A phenylalanine in a surface loop, flanked by a proline and a serine, is the landmark of this site on a response regulator from Nibrella. Beside it, helices offer a mix of hydrophobic and charged side chains. Every structure and binding effect described here is a model prediction, and none is an experimental finding.

Target sequence: MVNAKTVLVYDDEEDILELVQRALRTQYRVITRNSLSHVLQDVQQIQPAVIVIDYQVNGLTSHDTVLQLKQDSQTAHIPIVLFTAYDNIDALARALKTDAFLGKPFSLKDLRGCIARFTDQPVPLQMPPAPVGETR

Starting 78-residue minibinder: MRRRRRRLRLRRFTLTDRDGNTKTIYAYVGDRLSRRDLVKILLAAIDVLDPDDDVRIDLKDDSVKLRWTGGSFELTVQ

Structure prediction before any mutation:
């Protein structure tokens, strides 16, 4: 696939990483990580088209990580999708200011549709659009 | 921690829809199915299903469940 866009996925469950990679690999270059230790460096270097991140990775919430990405000039434009089994995912996505959210259990159609929303659009130089499922 | 080496082999499974139609899937798994093995079987099932099908996935601690328009299965750790 020429010019395949990159999806960067953070989750500490290896099975989730394998599943998402399998679901998306025909359309995207998928990079997976099982730790939040180097997220800013990863994102700055990889410049993915979209980031998919669990609410908790190895017992740490992704709140500070998402905030850091949104505040850094090299990464603030990159859309972030919250992908989690956590209750009240809508409220979490709103509090974290992620661009979209997707719950577990999930459908492959919803996963692919969510990613496609951000990969068929130009990446803005400023703040990303409001998250999918944001209530206002 | 890296996964421990287990005695794995290519095993054959049958995916059957509500009409009785079957598809054969293969997964490299152990003789007793671990939670990780269940996911491998689920992944192999996804590979033979229509990519545009409405496939829903539920990963639980000791089981995996897959549902598509033609059927479903649930596998539990052995």
């Amino acid at each position: 696939m020429v010019n395949a866009k990159t999806v960067l996925v953070y989750d500490d469950e290896e099975d989730i990483l394998e599943l998402v990679q399998r679901a998306l690999r025909t359309q995207y270059r998928v990079i997976t990580r099982n730790s939040l230790s180097h997220v800013l460096q990863d994102v700055q270097q990889i410049q993915p088209a979209v980031i998919v991140i669990d609410y908790q990775v190895n017992g740490l919430t992704s709140h500070d990580t998402v905030l850091q990405l949104k505040q850094d000039s090299q990464t603030a434009h990159i859309p972030i999708v919250l992908f989690t089994a956590y209750d009240n995912i809508d409220a979490l996505a709103r509090a974290l200011k992620t661009d979209a959210f997707l719950g577990k259990p999930f459908s492959l159609k919803d996963l692919r549709g969510c990613i496609a929303r951000f990969t068929d659009q130009p990446v803005p130089l400023q703040m990303p659009p409001a998250p999918v499922g944001e209530t206002r | 921690m890296r996964r421990r080496r287990r005695r794995l082999r290519l095993r054959r499974f049958t995916l059957t829809d509500r009409d009785g139609n079957t598809k054969t899937i293969y997964a490299y798994v152990g003789d007793r199915l671990s939670r990780r093995d269940l996911v491998k079987i689920l992944l192999a099932a996804i590979d033979v299903l229509d990519p545009d099908d409405d496939v829903r996935i539920d990963l639980k601690d000791d089981s995996v469940k897959l549902r598509w328009t033609g059927g479903s299965f649930e596998l539990t750790v052995q």

The binder's first helix lays V39 against target D15, L43 against target E18, L19 and R22, and I46 against target L108. Binder R35 and D47 form salt bridges with target D15 and R22, respectively. Along the binder's third strand and the preceding loop, V55 and I57 make backbone hydrogen bonds to target L108 and F106. All replacements are in the binder, and each variant is made from and compared with the running best, initially the starting design.

Could V39N/R56Y/I57M/L59I give the binder a tighter hold on the target?

Result: No, the predicted hold is much looser, with no reliable bound structure. Binder I57 had nestled against target L19, F106 and L108, and L59 against target I16 and L19. Reshaping both may spoil this hydrophobic fit, though the other replacements could contribute.

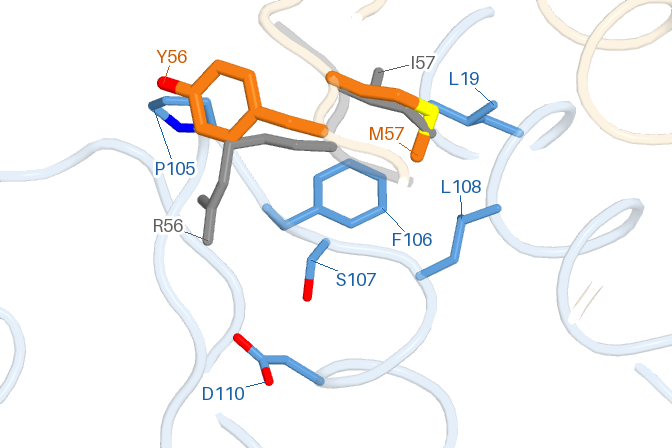
I57M and R56Y near target L19, P105, F106, S107 and L108, overlaid on the earlier pose, with old side chains gray, new ones orange and target residues blue. Throughout, dashed lines are the polar contacts of just the one model drawn; the discussion ignores those that don't recur across predictions.

Is binding to the target diminished in the L43V/D54E variant?

Result: Yes, predicted binding is greatly diminished, and the model cannot place the binder with confidence. Valine is shorter than leucine and may not span target E18, L19 and R22. Binder D54 had only grazed target S107 and K109, making position 43 the likelier cause.

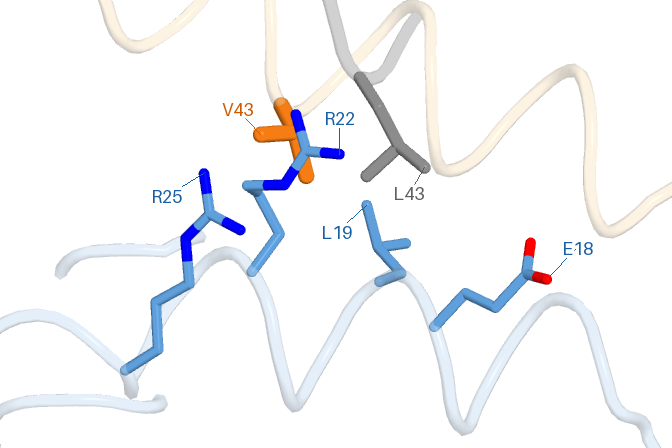
L43V beside target E18, L19, R22 and R25, overlaid on the earlier pose.

Could R36S/V39L/I57V/K65Y boost binding?

Result: No, it is predicted to reduce binding sharply, and no dependable complex emerges. The variant removes an arginine near target D15, enlarges the side chain resting on that aspartate, and trims the one facing target L19, F106 and L108. Their effects cannot be separated.

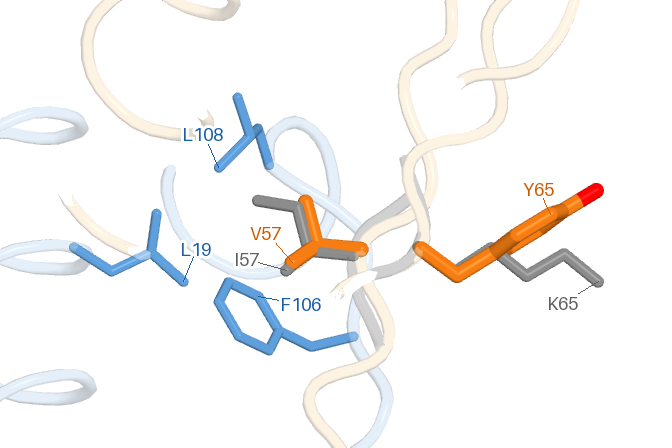
I57V and K65Y, with target L19, F106 and L108, overlaid on the earlier pose.

Categorise R56F/I57V: affinity-enhancing, affinity-reducing or affinity-neutral?

Result: Predicted to be affinity-enhancing. Binder R56 had only brushed the target loop, whereas F56 lies against target P105, F106 and S107. V57 keeps the isoleucine's contacts and backbone hydrogen bond. A flat aromatic ring plausibly covers this loop better than a flexible, charged chain, although neither replacement is tested alone. Both enter the running best.

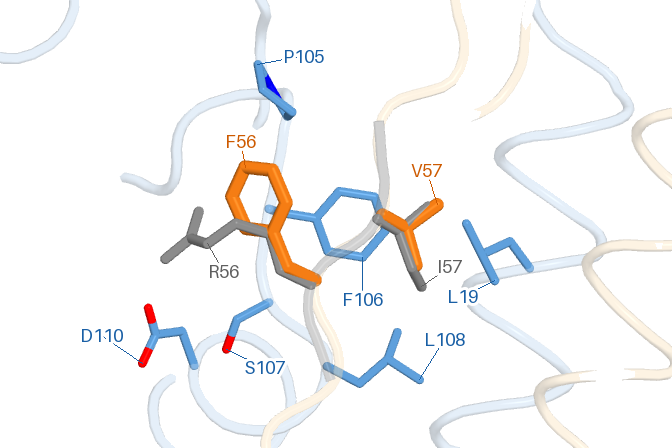
R56F and I57V among target L19, P105, F106, S107, L108 and D110.

What effect does R35L/L43I have on affinity?

Result: Computed affinity falls steeply, leaving the binding geometry uncertain. Leucine cannot reproduce binder R35's salt bridge with target D15. Isoleucine at 43 remains hydrophobic but branches closer to the backbone, which may fit poorly over target L19.

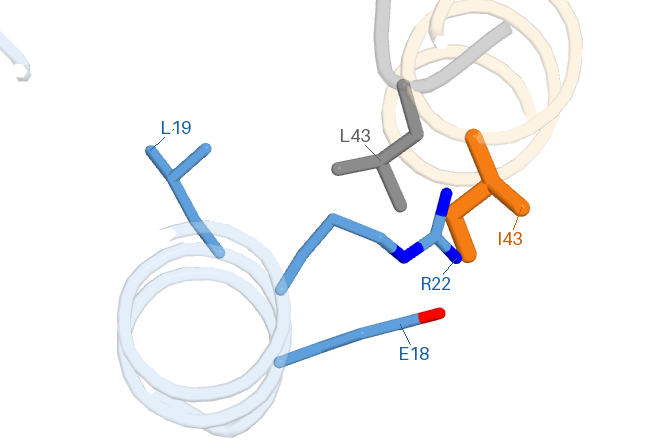
L43I beside target E18, L19 and R22, overlaid on the earlier pose.

True or false: F56L/L59F would cost the binder some of its binding.

Result: True, some binding is predicted to be lost. Binder L56 reaches only target F106, giving up P105 and S107, while F59 meets the same target D15, I16 and L19 as the leucine did. Reduced coverage of the loop is the most visible explanation.

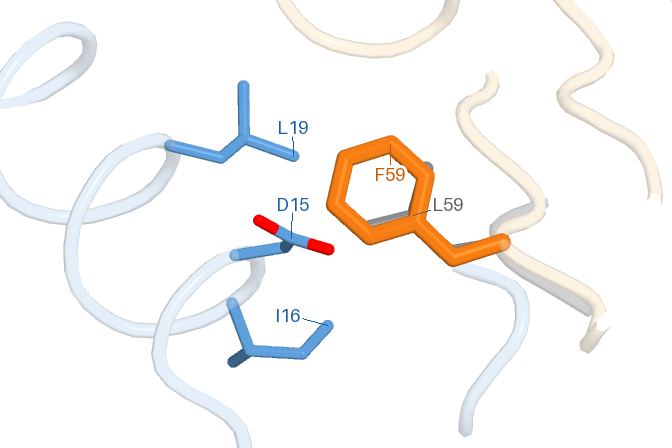
L59F against target D15, I16 and L19.

Could R35S/R36K/V39A/L59F tighten the binder's hold?

Result: No, the modelled hold is far looser, with no trustworthy placement. All four original residues touch target D15 in the running best, and binder R36 also pairs with target E18. Lysine keeps a positive charge, but serine and alanine probably strip away too much support around the aspartate.

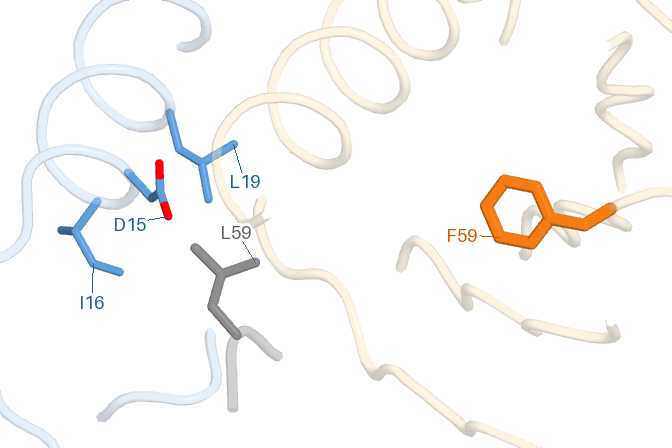
L59F near target D15, I16 and L19, overlaid on the earlier pose.

Is binding diminished in the R4N/Y26E/D61P/K65Y variant?

Result: No, predicted binding is enhanced. None of these positions steadily touches the target before or after, and binder V57 even loses contact with target L108, so the contacts do not explain the gain. An effect on the binder's own fold is possible. All four replacements join the running best.

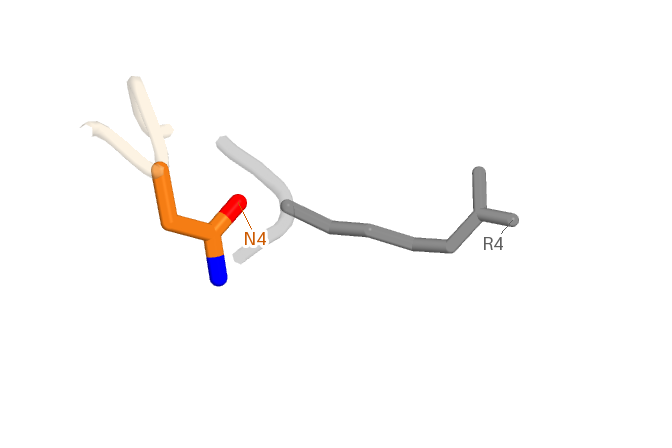
R4N, with no target residue close enough to draw.

Could R36E/V39I/L43N/F56N strengthen binding?

Result: No, it is expected to weaken binding greatly, and the complex becomes uncertain. Glutamate puts a negative charge where binder R36 had paired with the acidic target D15. The small, polar asparagines probably also cover target L19 and the F106 loop poorly.

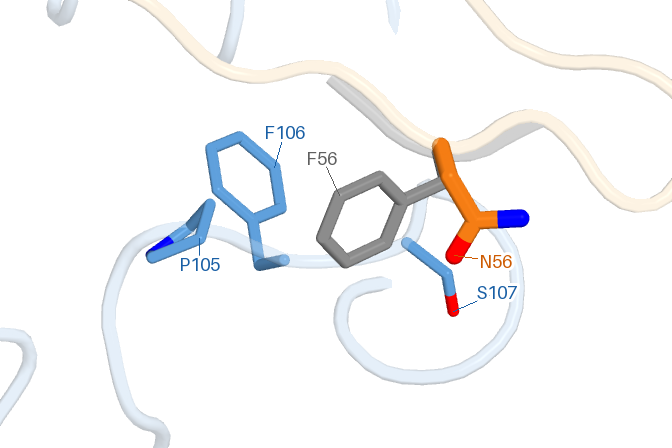
F56N near target P105, F106 and S107, overlaid on the earlier pose.

Is L42D/L43E/I46F/F56Y affinity-enhancing, affinity-reducing or affinity-neutral?

Result: Strongly affinity-reducing in the prediction, with no convincing bound arrangement. Two acids replace leucines facing target L19, and burying charge against a hydrophobic residue is usually costly. The larger side chains at binder 46 and 56 may add crowding.

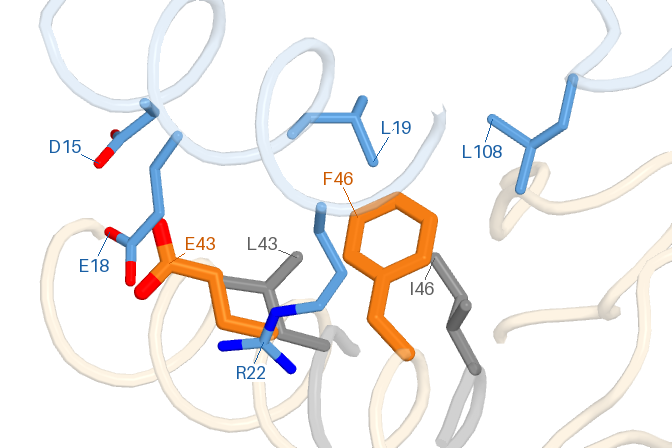
L43E and I46F near target D15, E18, L19, R22 and L108, overlaid on the earlier pose.

Evaluate the effect of I46V/D47Q/F56H/D58W on affinity.

Result: Predicted affinity drops sharply, and the binder's position is unresolved. Neutral glutamine cannot keep binder D47's salt bridge with target R22, and valine has less reach toward target L108. Both binder residues lying against target P105 change too, so the cause may be shared.

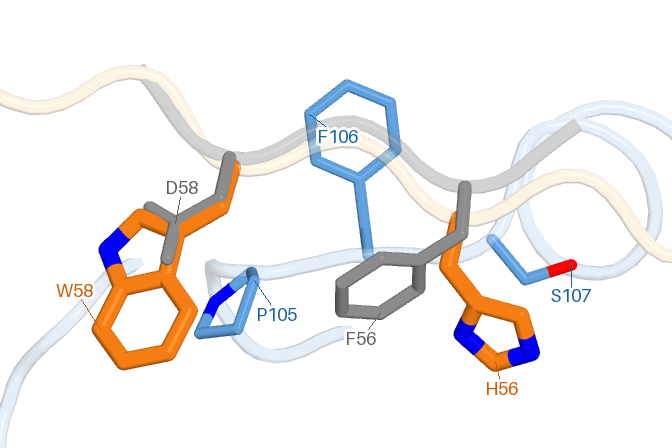
F56H and D58W beside target P105, F106 and S107.

True or false: R5G/K23R/K60R/T76S would cost the binder some binding.

Result: False, predicted binding is retained at about the same level. These positions make no lasting contact with the target in either form. Binder V57 regains target L108 without evident benefit, and the running best is unchanged.

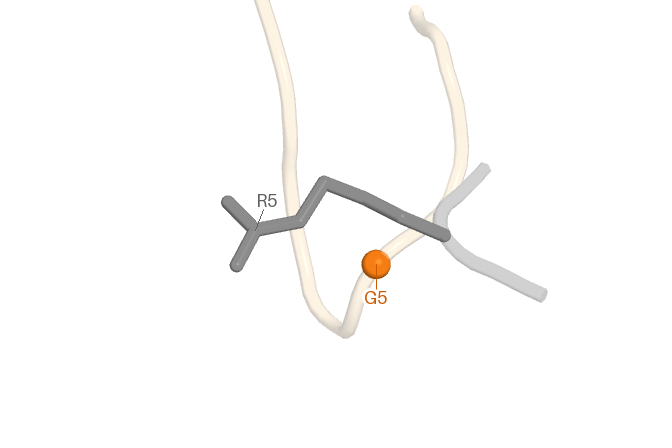
R5G, with the old binder overlaid on the new pose and no target residue near enough to draw.

Could R35N/D54E/F56Y/V57F give the binder a firmer grip?

Result: No, a much weaker grip is predicted, without a reliable complex. Asparagine lacks the charge that paired binder R35 with target D15. Phenylalanine may also be too bulky at 57, where the binder's backbone must approach target F106 closely enough to hydrogen-bond.

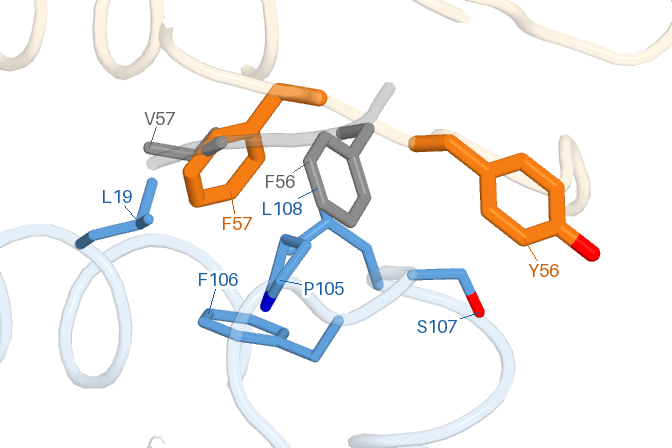
V57F and F56Y near target L19, P105, F106, S107 and L108.

Is binding diminished in the R36A/L43A/D47N/D54S variant?

Result: Yes, severely in the model, which finds no dependable docking position. The binder gives up the charges that paired with target D15 and R22, along with most of the leucine covering target L19. Its helix is probably left with too little to hold it in place.

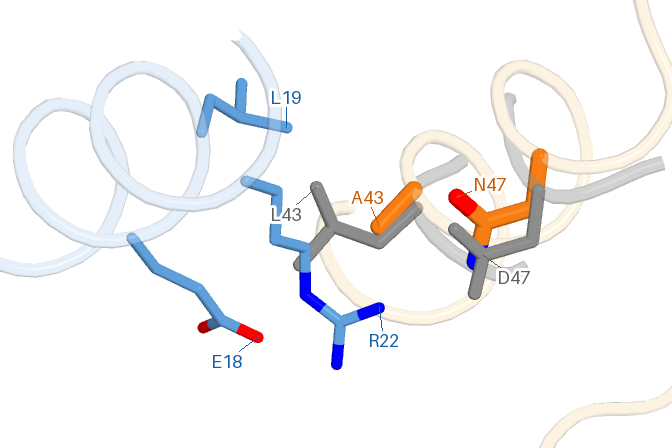
L43A and D47N facing target E18, L19 and R22.

Could I46Q/V55Y boost binding?

Result: No, it is predicted to reduce binding substantially. Polar Q46 only skims target L19 and L108, whereas isoleucine had rested firmly on L108. Binder Y55 keeps both its packing and its backbone bond with that leucine, and V57 regains contact with it. However, binder P51 loses its backbone hydrogen bond to target R112, and D47 no longer packs against target R22, suggesting a shifted fit.

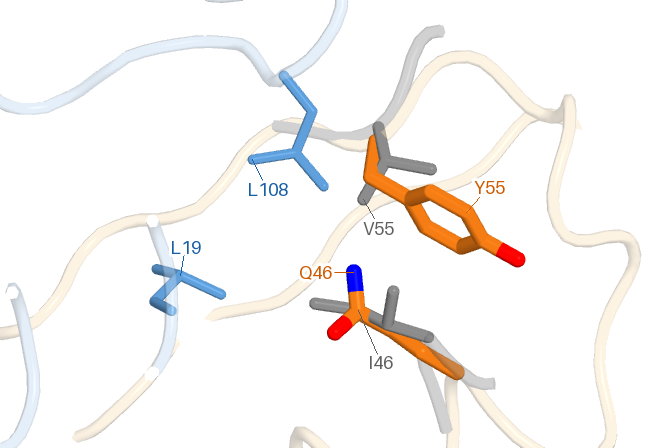
V55Y and I46Q beside target L19 and L108.

Categorise V39N/D47E/P51E/F56V: affinity-enhancing, affinity-reducing or affinity-neutral?

Result: Predicted to be affinity-reducing. Binder N39 adds hydrogen bonds to target D15 and E18, D54 gains one to target S107, and E47 preserves the salt bridge with target R22. Yet binder E51 loses the backbone bond to target R112, and V56 reaches only S107 of the target loop. The new polar contacts apparently do not repay these losses.

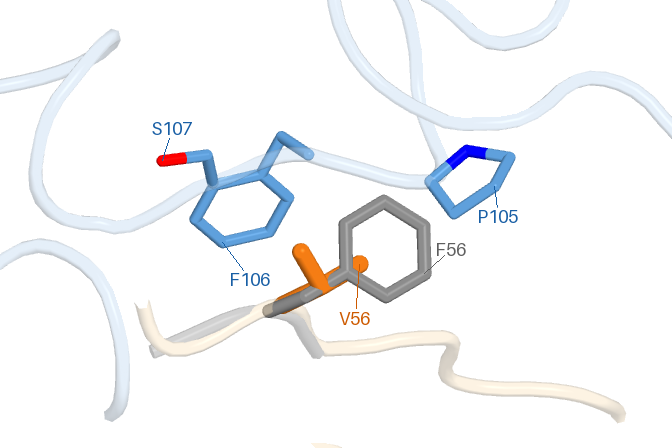
F56V beside target P105, F106 and S107.

How does R36N/L43Y/D58W/L59M affect affinity?

Result: Computed affinity decreases greatly. Binder Y43 keeps the leucine's partners and adds a hydrogen bond to the backbone of target D15, while W58 and M59 preserve their positions' contacts. Binder N36, though, loses the salt bridge with target D15, and D47 stops packing against target R22. Lost charge pairing and tyrosine's bulk may both matter.

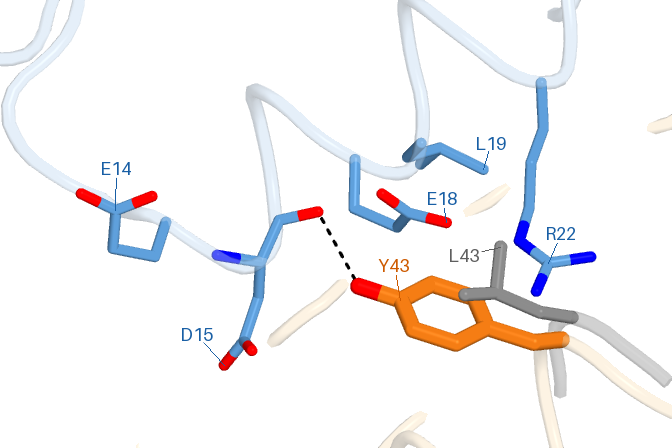
L43Y among target E14, D15, E18, L19 and R22.

True or false: S34D/G70N would cost the binder some binding.

Result: False, binding is expected to stay about level. Both positions lie in binder loops with no steady target contact before or after. The running best stays as it is.

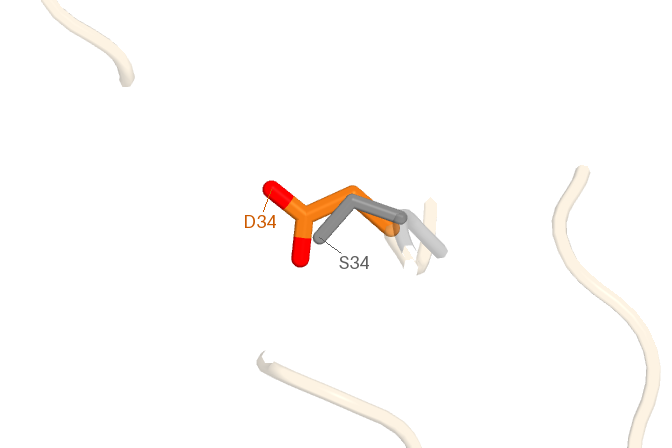
S34D, with no target residue close enough to show.

Could L42M/I46A/V55L/L59V give the binder a tighter hold?

Result: No, the predicted hold is far looser. Binder A46 no longer reaches target L108, and V59 keeps only target I16, losing D15 and L19. The binder's backbone bond to target R112 also disappears. M42 now rests on target L19, L55 keeps its contacts, and binder R35 and D54 gain polar links to target E13 and S107, but these seemingly cannot offset the thinner hydrophobic packing.

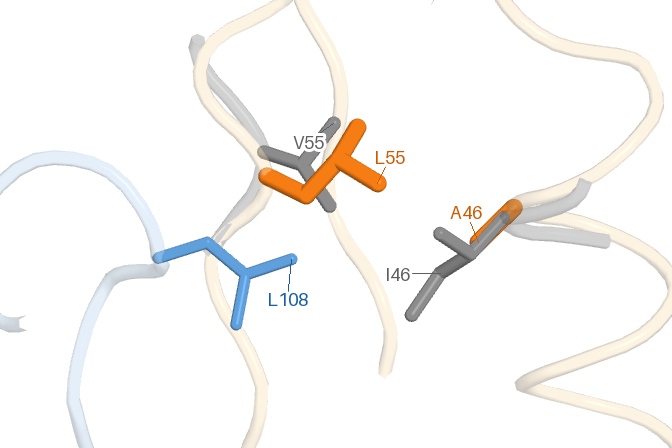
V55L and I46A near target L108, with the old binder overlaid on the new pose.

The best design overall carries R4N/Y26E/R56F/I57V/D61P/K65Y. It is predicted to bind far better than the start, with a confidently modelled interface.

Final sequence: MRRNRRRLRLRRFTLTDRDGNTKTIEAYVGDRLSRRDLVKILLAAIDVLDPDDDVFVDLKPDSVYLRWTGGSFELTVQ

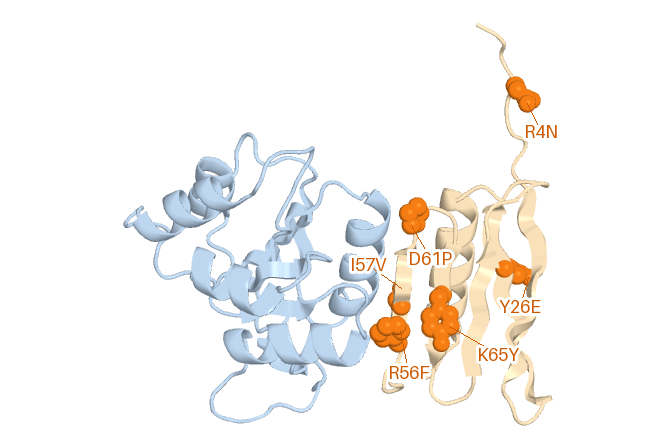
The whole final complex, with the target pale blue, the binder pale orange and side chains that differ from the start as orange spheres.

The predictions favor a hydrophobic centre with matching charges at its edges. Binder L43, I46, V55, V57 and L59 supply medium-sized nonpolar side chains over target I16, L19 and L108, while the backbones of 55 and 57 hydrogen-bond to target L108 and F106. Phenylalanine at binder 56 covers target P105, F106 and S107 more fully than arginine, leucine or valine. Around this centre, the favored design keeps arginines at 35 and 36 and a small valine at 39 for target D15, an acid at 47 for target R22, and P51's backbone bond to target R112.

Since replacements always come in groups, advice on any single position is an inference. The predictions argue against shrinking the hydrophobic side chains at 43, 46 and 59, putting charge against target L19, removing the salt bridges, or trading packing for extra hydrogen bonds. Every variant that replaces binder L43, I46 or F56 is predicted to bind worse, so these are the positions to be most cautious about changing.